Reading the swaps in a minibinder for pilus assembly protein CpaE

Target, CpaE from the Terrabacteria group: MIDLTLALQLRDAGLQWQPRSGDRFVVTSAELVDDVFHLADMVIEARELESGTIFAFNGTTEWALDSIAQEKTVWLPDEGQLRTALGRHFRSLSRDDAGFVVSLDDGAEFADRDPENAYARALLATLAHTAG

Starting design, a 69-residue minibinder: PRQIKDIFIYREDGKRYAMIAEVIRDDPDGEYREYAPEFAIEIEDDGLTNAEVVEEIIEEFIRYLEENR

Here is the predicted structure of the unmutated complex.
Amino acid sequence: MIDLTLALQLRDAGLQWQPRSGDRFVVTSAELVDDVFHLADMVIEARELESGTIFAFNGTTEWALDSIAQEKTVWLPDEGQLRTALGRHFRSLSRDDAGFVVSLDDGAEFADRDPENAYARALLATLAHTAG
Amino acid sequence: PRQIKDIFIYREDGKRYAMIAEVIRDDPDGEYREYAPEFAIEIEDDGLTNAEVVEEIIEEFIRYLEENR
Repeated sequence: MIDLTLALQLRDAGLQWQPRSGDRFVVTSAELVDDVFHLADMVIEARELESGTIFAFNGTTEWALDSIAQEKTVWLPDEGQLRTALGRHFRSLSRDDAGFVVSLDDGAEFADRDPENAYARALLATLAHTAG
Repeated sequence: PRQIKDIFIYREDGKRYAMIAEVIRDDPDGEYREYAPEFAIEIEDDGLTNAEVVEEIIEEFIRYLEENR
């Protein structure tokens, strides 16, 4: 999972989030910053409660989100979402003994032991470049 | 490790609800998931978008946690 620090930097650099079922995010209040929220990708179809438990079944959520207030939330994009955000700038992901390296079409390279963080560092550089 | 909490928006008996629930167990085949409901509210305003509903339950949950510390 992407580091919260990198996710915050991506948000502040202007990464757009269009919330969808299955997305994960953090609420930046002191009460909730240690929790990860997930927009449920399952339907509640069994309402048999055993002392406060419920079952949800695999299904399609009809409740797509249009936008969420970003001053309170930070999207935690996954590896595929980060790669999609890089788009045509993405050239390759490689692995060596030290970790993962994401290479961009301009030859810039970004390394991290976590492939999601390597993608996030590359995306940060791309967002800073296009904001200029 | 961080706790993962699911947010649901659903209808029951013609009423709209939002719920925050903690995942207890995933089915190995991915067909169902067991939850411990943590917090739920009825959404009385039918004009709210799903994003507005999520914002409302998050704000109400923060309030609830502050009152029950």

At the site, the binder's first strand pairs backbone to backbone with the target strand around Val36 and His38, and its third strand pairs with the target's Ile54 and Ala56. The binder's helix lies across the target's hydrophobic Phe25, Val27, Leu32 and Trp63. All structures and binding outcomes here are computed predictions, not laboratory measurements. Each trial makes one or two swaps in the parent sequence, meaning the best design so far, and is ranked against it.

1. What do Glu34→Asp and Asn50→Leu do to the strength of the complex? Nothing notable, in the prediction. On the binder's helix, Leu50 keeps the contact with the target's Trp63 and adds Ala64. On its third strand, the shorter Asp34 only grazes the target's Phe55, where glutamate rests. A gain may offset a loss, or neither swap may matter much. The starting design remains the parent sequence.

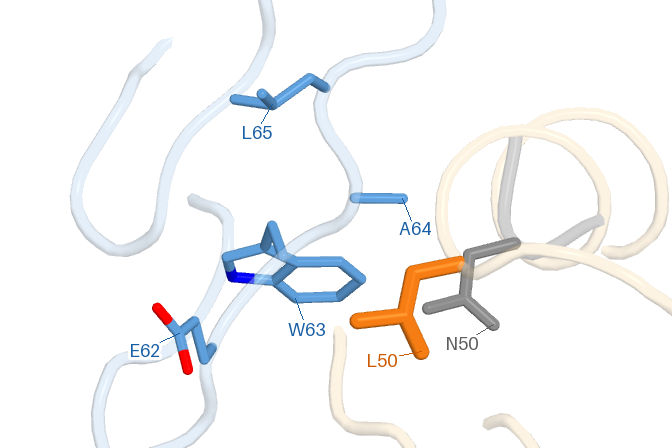
Asn50→Leu is shown with the old side chain in gray, the new one in orange and the target's Glu62, Trp63, Ala64 and Leu65 in blue. Each close-up shows one of several predicted models, with close polar atoms joined by dashes; only those that persist from model to model count as bonds in the text.

2. How does Ile4→Arg alter the interaction between binder and target? The predicted interaction is enhanced. Isoleucine at this first-strand position hardly reaches the target's Val36 and His38, whereas arginine lies against His38 and hydrogen bonds to it, a role the binder's Asp6 gives up. The binder's Gln3 also gains a backbone bond to the target's Asp34. A long side chain with a polar tip seems to suit the histidine ring, and Arg4 joins the parent sequence.

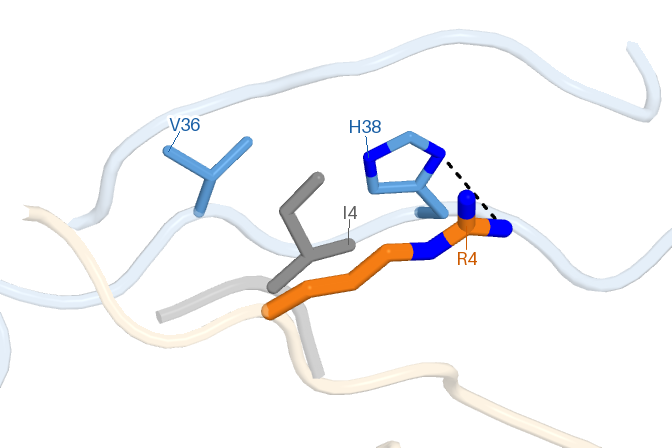
Ile4→Arg is shown beside the target's Val36 and His38.

3. What is the expected binding outcome of Lys5→Tyr with Ala51→Phe? Probably greatly diminished binding. In the parent sequence, first-strand Lys5 forms a salt bridge with the target's Asp35, and Ala51 on the helix touches the target's Leu65. The variant cannot be placed reliably, so its contacts are unknown. Lost charge or added bulk could be responsible, and neither swap is kept.

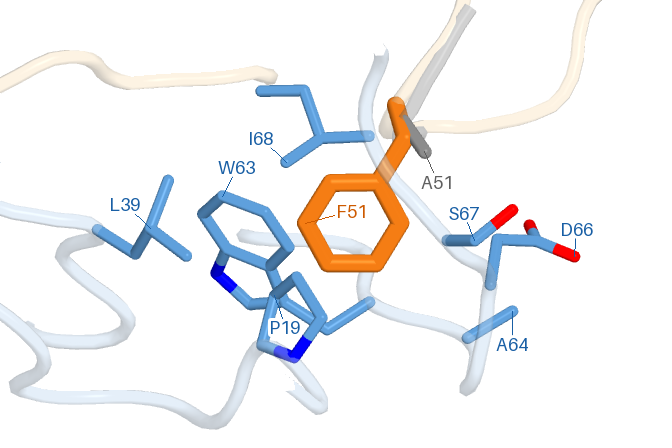
Ala51→Phe is shown among target residues including Leu39, Trp63 and Ile68.

4. Does Ile20→Trp make a better binder, a worse binder or an equivalent one? A far worse binder, as modelled. Ile20, on the binder's second strand, sits against the target's Phe37, and with tryptophan no dependable bound structure emerges. Both side chains are hydrophobic, so the likely trouble is fitting a large, rigid ring system into an isoleucine's space. Ile20 stays.

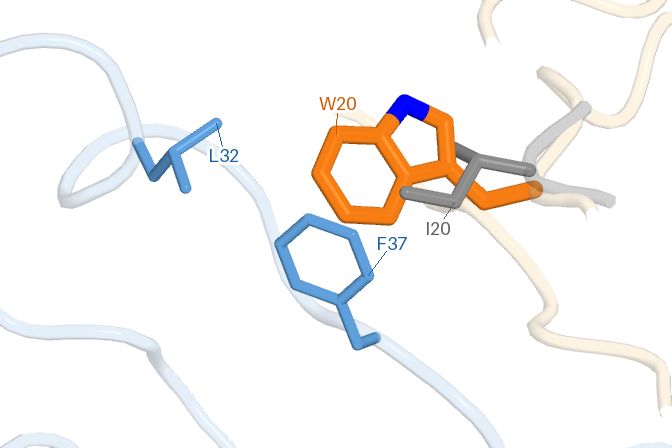
Ile20→Trp is shown with the target's Leu32 and Phe37.

5. Could Lys5→Tyr with Glu55→Asn give the binder a tighter hold? No, the predicted hold is much looser. The binder's Tyr5 preserves the strand pairing and still meets the target's Asp35 and Phe37, but cannot form the salt bridge. On the helix, Asn55 keeps a hydrogen bond to the backbone of the target's Ala69 while no longer nestling against that residue. The missing bridge is a plausible cause, though either swap may contribute. Both are dropped.

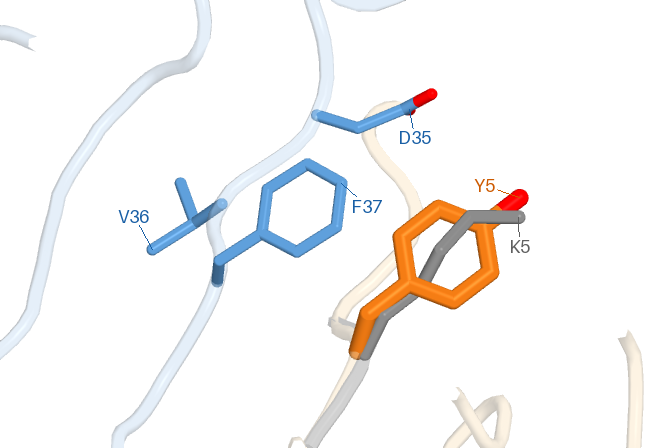
Lys5→Tyr is shown with the target's Asp35, Val36 and Phe37.

6. Before Gln3→Lys and Arg4→Thr go on an order sheet, do they hurt binding? Yes, predicted binding suffers. On the first strand, Lys3 keeps the backbone bond to the target's Val36 but loses the one to Asp34. Thr4 merely brushes that valine and gives up arginine's hold on the target's His38, probably for lack of reach. Either loss could matter, and the parent sequence stands.

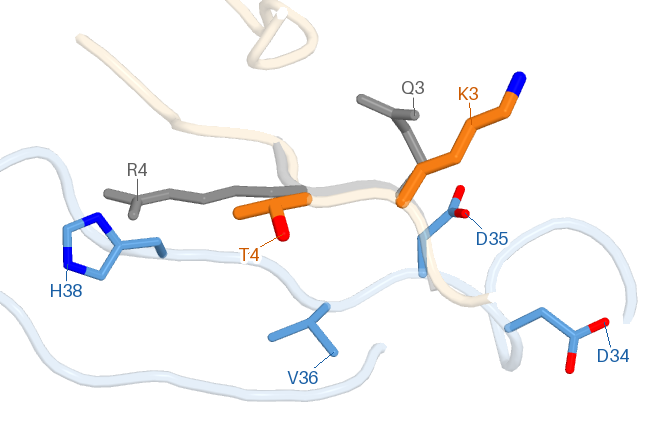
Gln3→Lys and Arg4→Thr are shown with the target's Asp34, Asp35, Val36 and His38.

7. What does Arg2→Met do to the strength of the complex? Nothing notable is predicted. In the binder's opening loop, methionine still leans on the target's Asp34 and Val36, but lacks arginine's contact with Asp35 and its hydrogen bond to the Val33 backbone. That bond appears to be worth little, perhaps because water can replace it. Arg2 is retained.

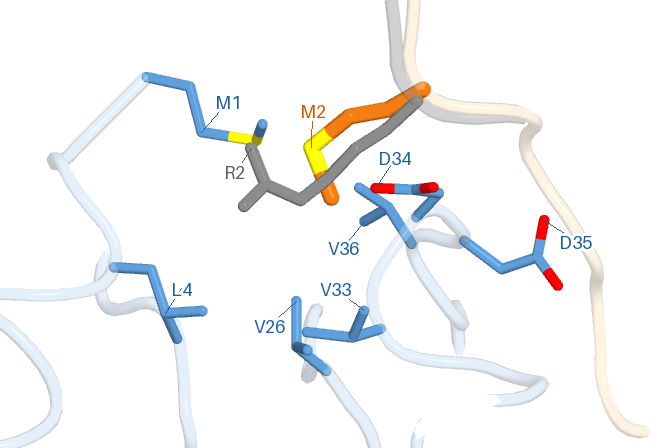
Arg2→Met is shown near target residues including Val33, Asp34, Asp35 and Val36.

8. What binding outcome is expected from Ala51→Tyr with Phe61→Asp? Probably much weaker binding. In the parent sequence, these helix positions meet hydrophobic target residues: Ala51 touches Leu65, and Phe61 covers Leu32 and Phe37. The variant has no trustworthy docked arrangement. Tyrosine may crowd the first spot, and aspartate would bring a charge to the second, but their effects cannot be separated. Neither goes forward.

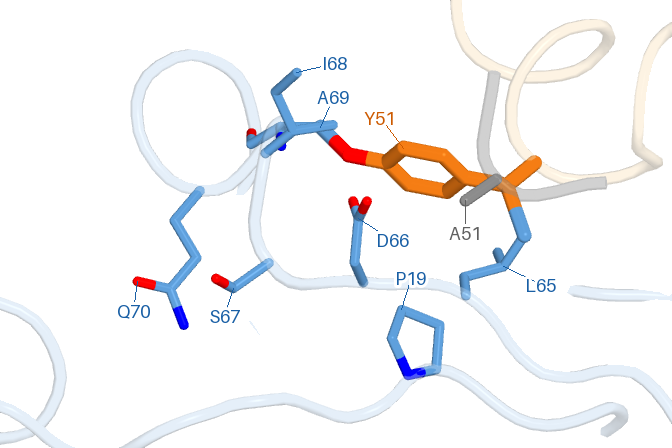
Ala51→Tyr is shown among target residues including Pro19, Leu65 and Ile68.

9. Is the binder better, worse or equivalent with Arg4→Thr alone? Far worse, by prediction. No reliable complex emerges, and the loss of arginine's bond to the target's His38 is a likely factor. It cannot be the whole story, since the starting design docks with isoleucine here. Nor do the contacts explain why threonine does less harm alongside Lys3 in trial 6. Arg4 stays.

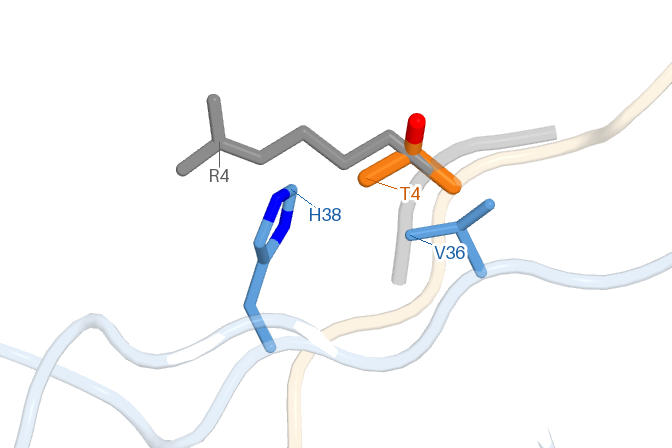
Arg4→Thr is shown beside the target's Val36 and His38.

10. Could Ile7→Ser tighten the binder's hold on the target? No, a far looser hold is expected. The binder's Ile7 rests on the target's Phe25 and Phe37 while its backbone pairs with His38 and Ala40. With serine, the binder's placement becomes uncertain. A small polar side chain presumably leaves those aromatic rings uncovered and the first strand poorly anchored, so Ile7 remains.

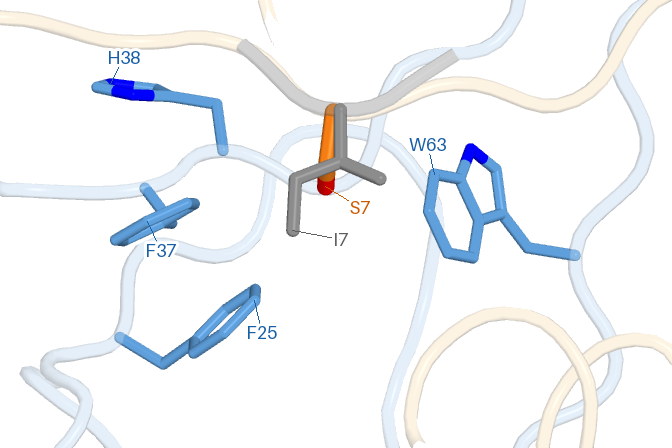
Ile7→Ser is shown with the target's Phe25, Phe37, His38 and Trp63.

11. Before Glu31→Leu is ordered, does it hurt binding? No, it is actually predicted to help. This binder loop position makes no lasting target contact with either side chain, and elsewhere the binder's Ile62 eases away from the target's Leu32. The contacts do not explain the gain, although shedding a negative charge might suit this acidic target. Leu31 joins Arg4 in the parent sequence.

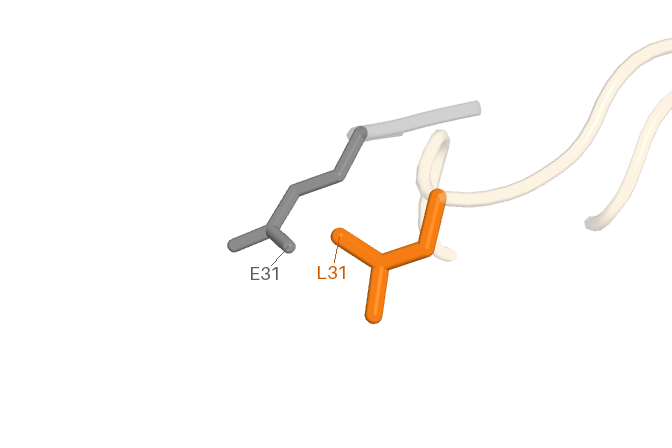
The binder's Glu31→Leu is shown with no target residue near enough to draw.

12. What does Lys5→Thr do to the strength of the complex? It weakens the modelled complex sharply. Threonine still touches the target's Phe37 and pairs with His38, but the salt bridge to Asp35 disappears, as do backbone bonds from binder positions 3 and 5 to the target's Val36. New contacts elsewhere do not compensate. This lone swap suggests that lysine's reach and charge help secure the strand, in keeping with the tyrosine variants. Lys5 is kept.

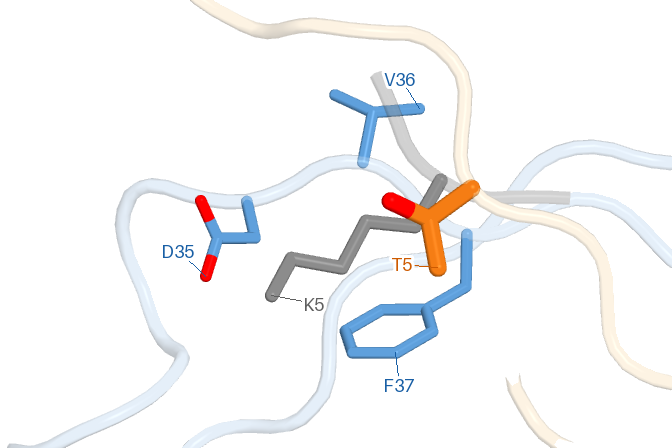
Lys5→Thr is shown with the target's Asp35, Val36 and Phe37.

13. How do Phe8→Met and Ile62→His alter the interaction? They leave the predicted interaction about the same. On the first strand, Met8 keeps contact with the target's Ile44 but not Ala40. On the helix, where isoleucine only skims the surface, His62 settles against the target's Ser29, Glu31 and Leu32 and hydrogen bonds to the glutamate. Added contacts evidently need not improve a design, and the parent sequence is unchanged.

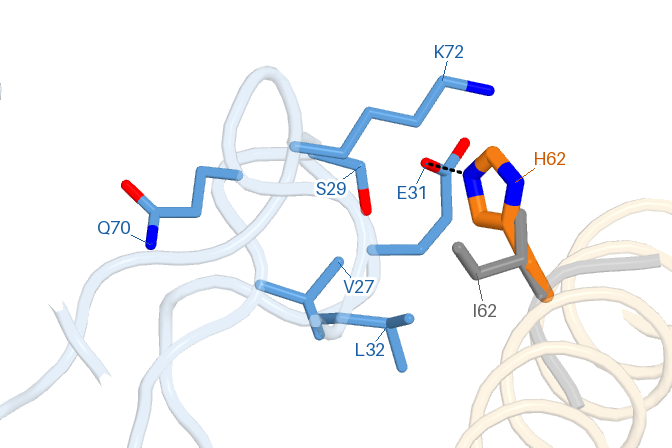
Ile62→His is shown among target residues including Ser29, Glu31 and Leu32.

14. What is the expected outcome of Arg4→Val with Lys5→Gly? Probably severely diminished binding. The pair removes the side chains that meet the target's His38, Asp35 and Phe37, and no credible binding mode remains. Glycine's flexibility may also unsettle the binder's first strand. The result agrees with the lone swaps at both positions, without revealing each one's share. Neither is adopted.

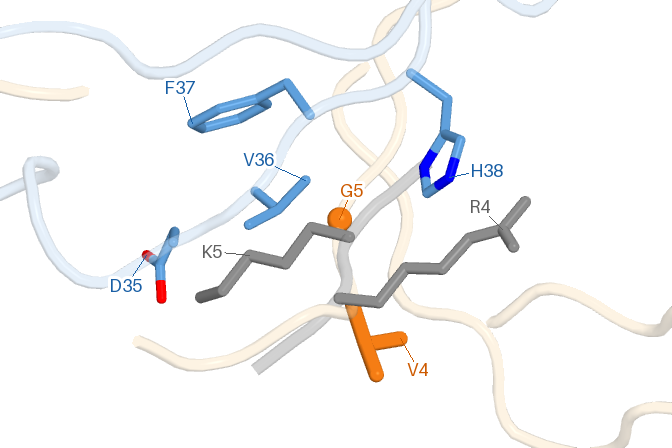
Arg4→Val and Lys5→Gly are shown with the target's Asp35, Val36, Phe37 and His38.

15. Do Ala36→Arg and Glu66→Arg make a better, worse or equivalent binder? A better binder, as computed. Glu66 on the binder's helix sits near the target's Glu31, negative beside negative, and Arg66 replaces that repulsion with a salt bridge, despite lying near the target's positive Lys72. On the third strand, where alanine makes no stable contact, Arg36 just grazes the target's Ser51 and Thr53. The charge reversal is an appealing explanation, but neither swap is tested alone. Both enter the parent sequence.

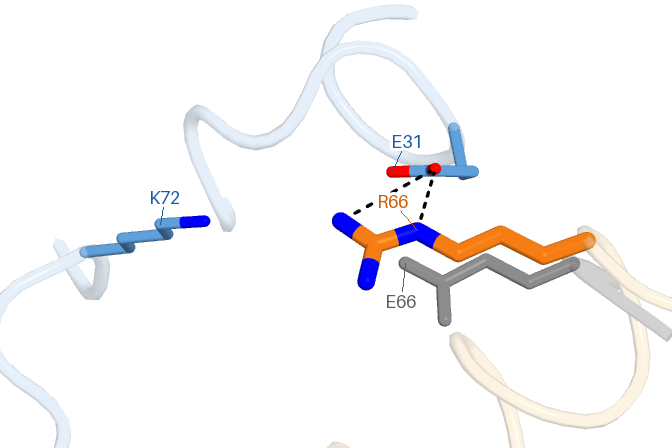
Glu66→Arg is shown with the target's Glu31 and Lys72.

16. What binding outcome should we expect from Tyr35→Ser? Probably much poorer binding. The binder's Tyr35 lies over the target's Ile54 and Ala56 and shares a backbone bond with Ile54. Serine instead bonds to the backbone of the target's Phe55 and touches Phe57, while the binder's Phe8 and Met19 lose contact with Ala56 and Ile54, respectively. The ring seems to keep the third strand aligned, so Tyr35 stays.

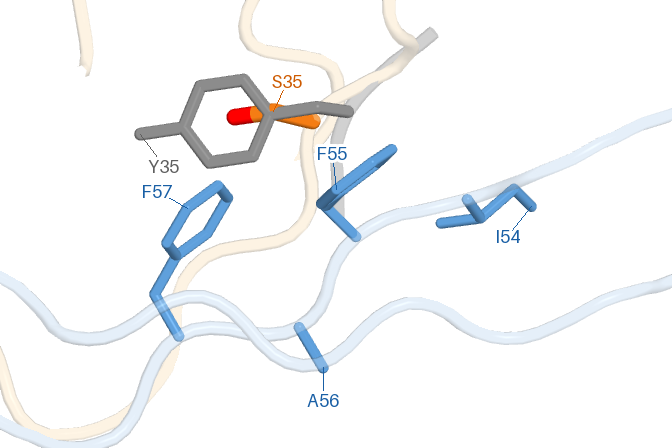
Tyr35→Ser is shown with the target's Ile54, Phe55, Ala56 and Phe57.

17. Could Phe61→Asp with Arg69→Tyr give a tighter hold? No, the computed hold is far looser. The binder's Phe61 covers the target's Leu32 and Phe37, whereas aspartate scarcely reaches Leu32. At the binder's tail, Tyr69 loses arginine's faint contact with the target's Glu31. Trading a ring for a charge on a hydrophobic patch is the likelier cause and fits trial 8, though neither trial isolates it. Both swaps are set aside.

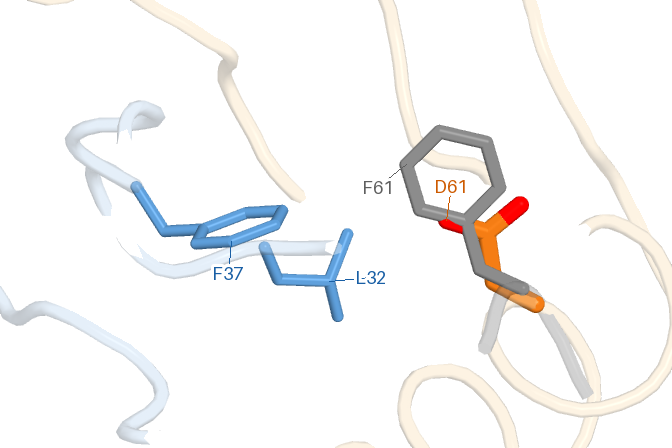
Phe61→Asp is shown with the target's Leu32 and Phe37.

The best design in the series carries Ile4→Arg, Glu31→Leu, Ala36→Arg and Glu66→Arg. It ranks far above the start in predicted binding, and its interface is modelled with confidence.

Its sequence: PRQRKDIFIYREDGKRYAMIAEVIRDDPDGLYREYRPEFAIEIEDDGLTNAEVVEEIIEEFIRYLRENR

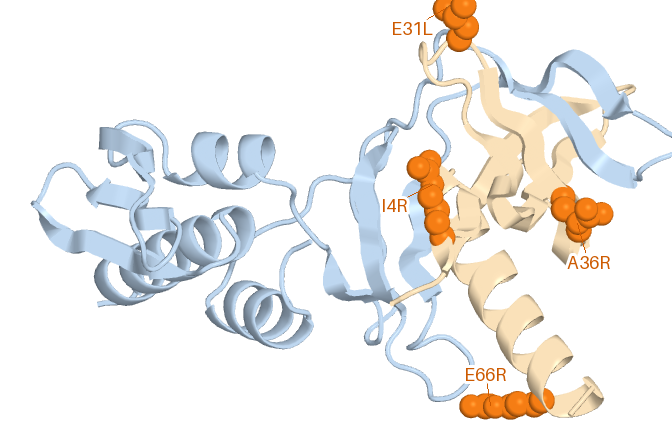
The whole final complex is shown with the target in pale blue, the binder in pale orange and the side chains that differ from the start as orange spheres.

What, then, does this target want? The predictions favor paired strands backed by well-matched side chains. On the binder's first strand, that means a long, hydrogen-bonding Arg4 for the target's His38, a positive Lys5 for its Asp35 and a hydrophobic Ile7 for its Phe25 and Phe37. The other strands call for a modestly sized hydrophobic Ile20 against the target's Phe37 and an aromatic Tyr35 over its Ile54 and Ala56, and the loop at binder position 31 does better with leucine than glutamate. Less certainly, because the evidence comes from paired swaps, the predictions favor a small residue at binder position 51, a hydrophobic ring at 61 and a positive charge at 66 facing the target's Glu31, accompanied by Arg36. They disfavor short replacements at binder positions 4 and 5, small polar ones at 7 and 35, excess bulk at 20 and, probably, a negative charge at 61.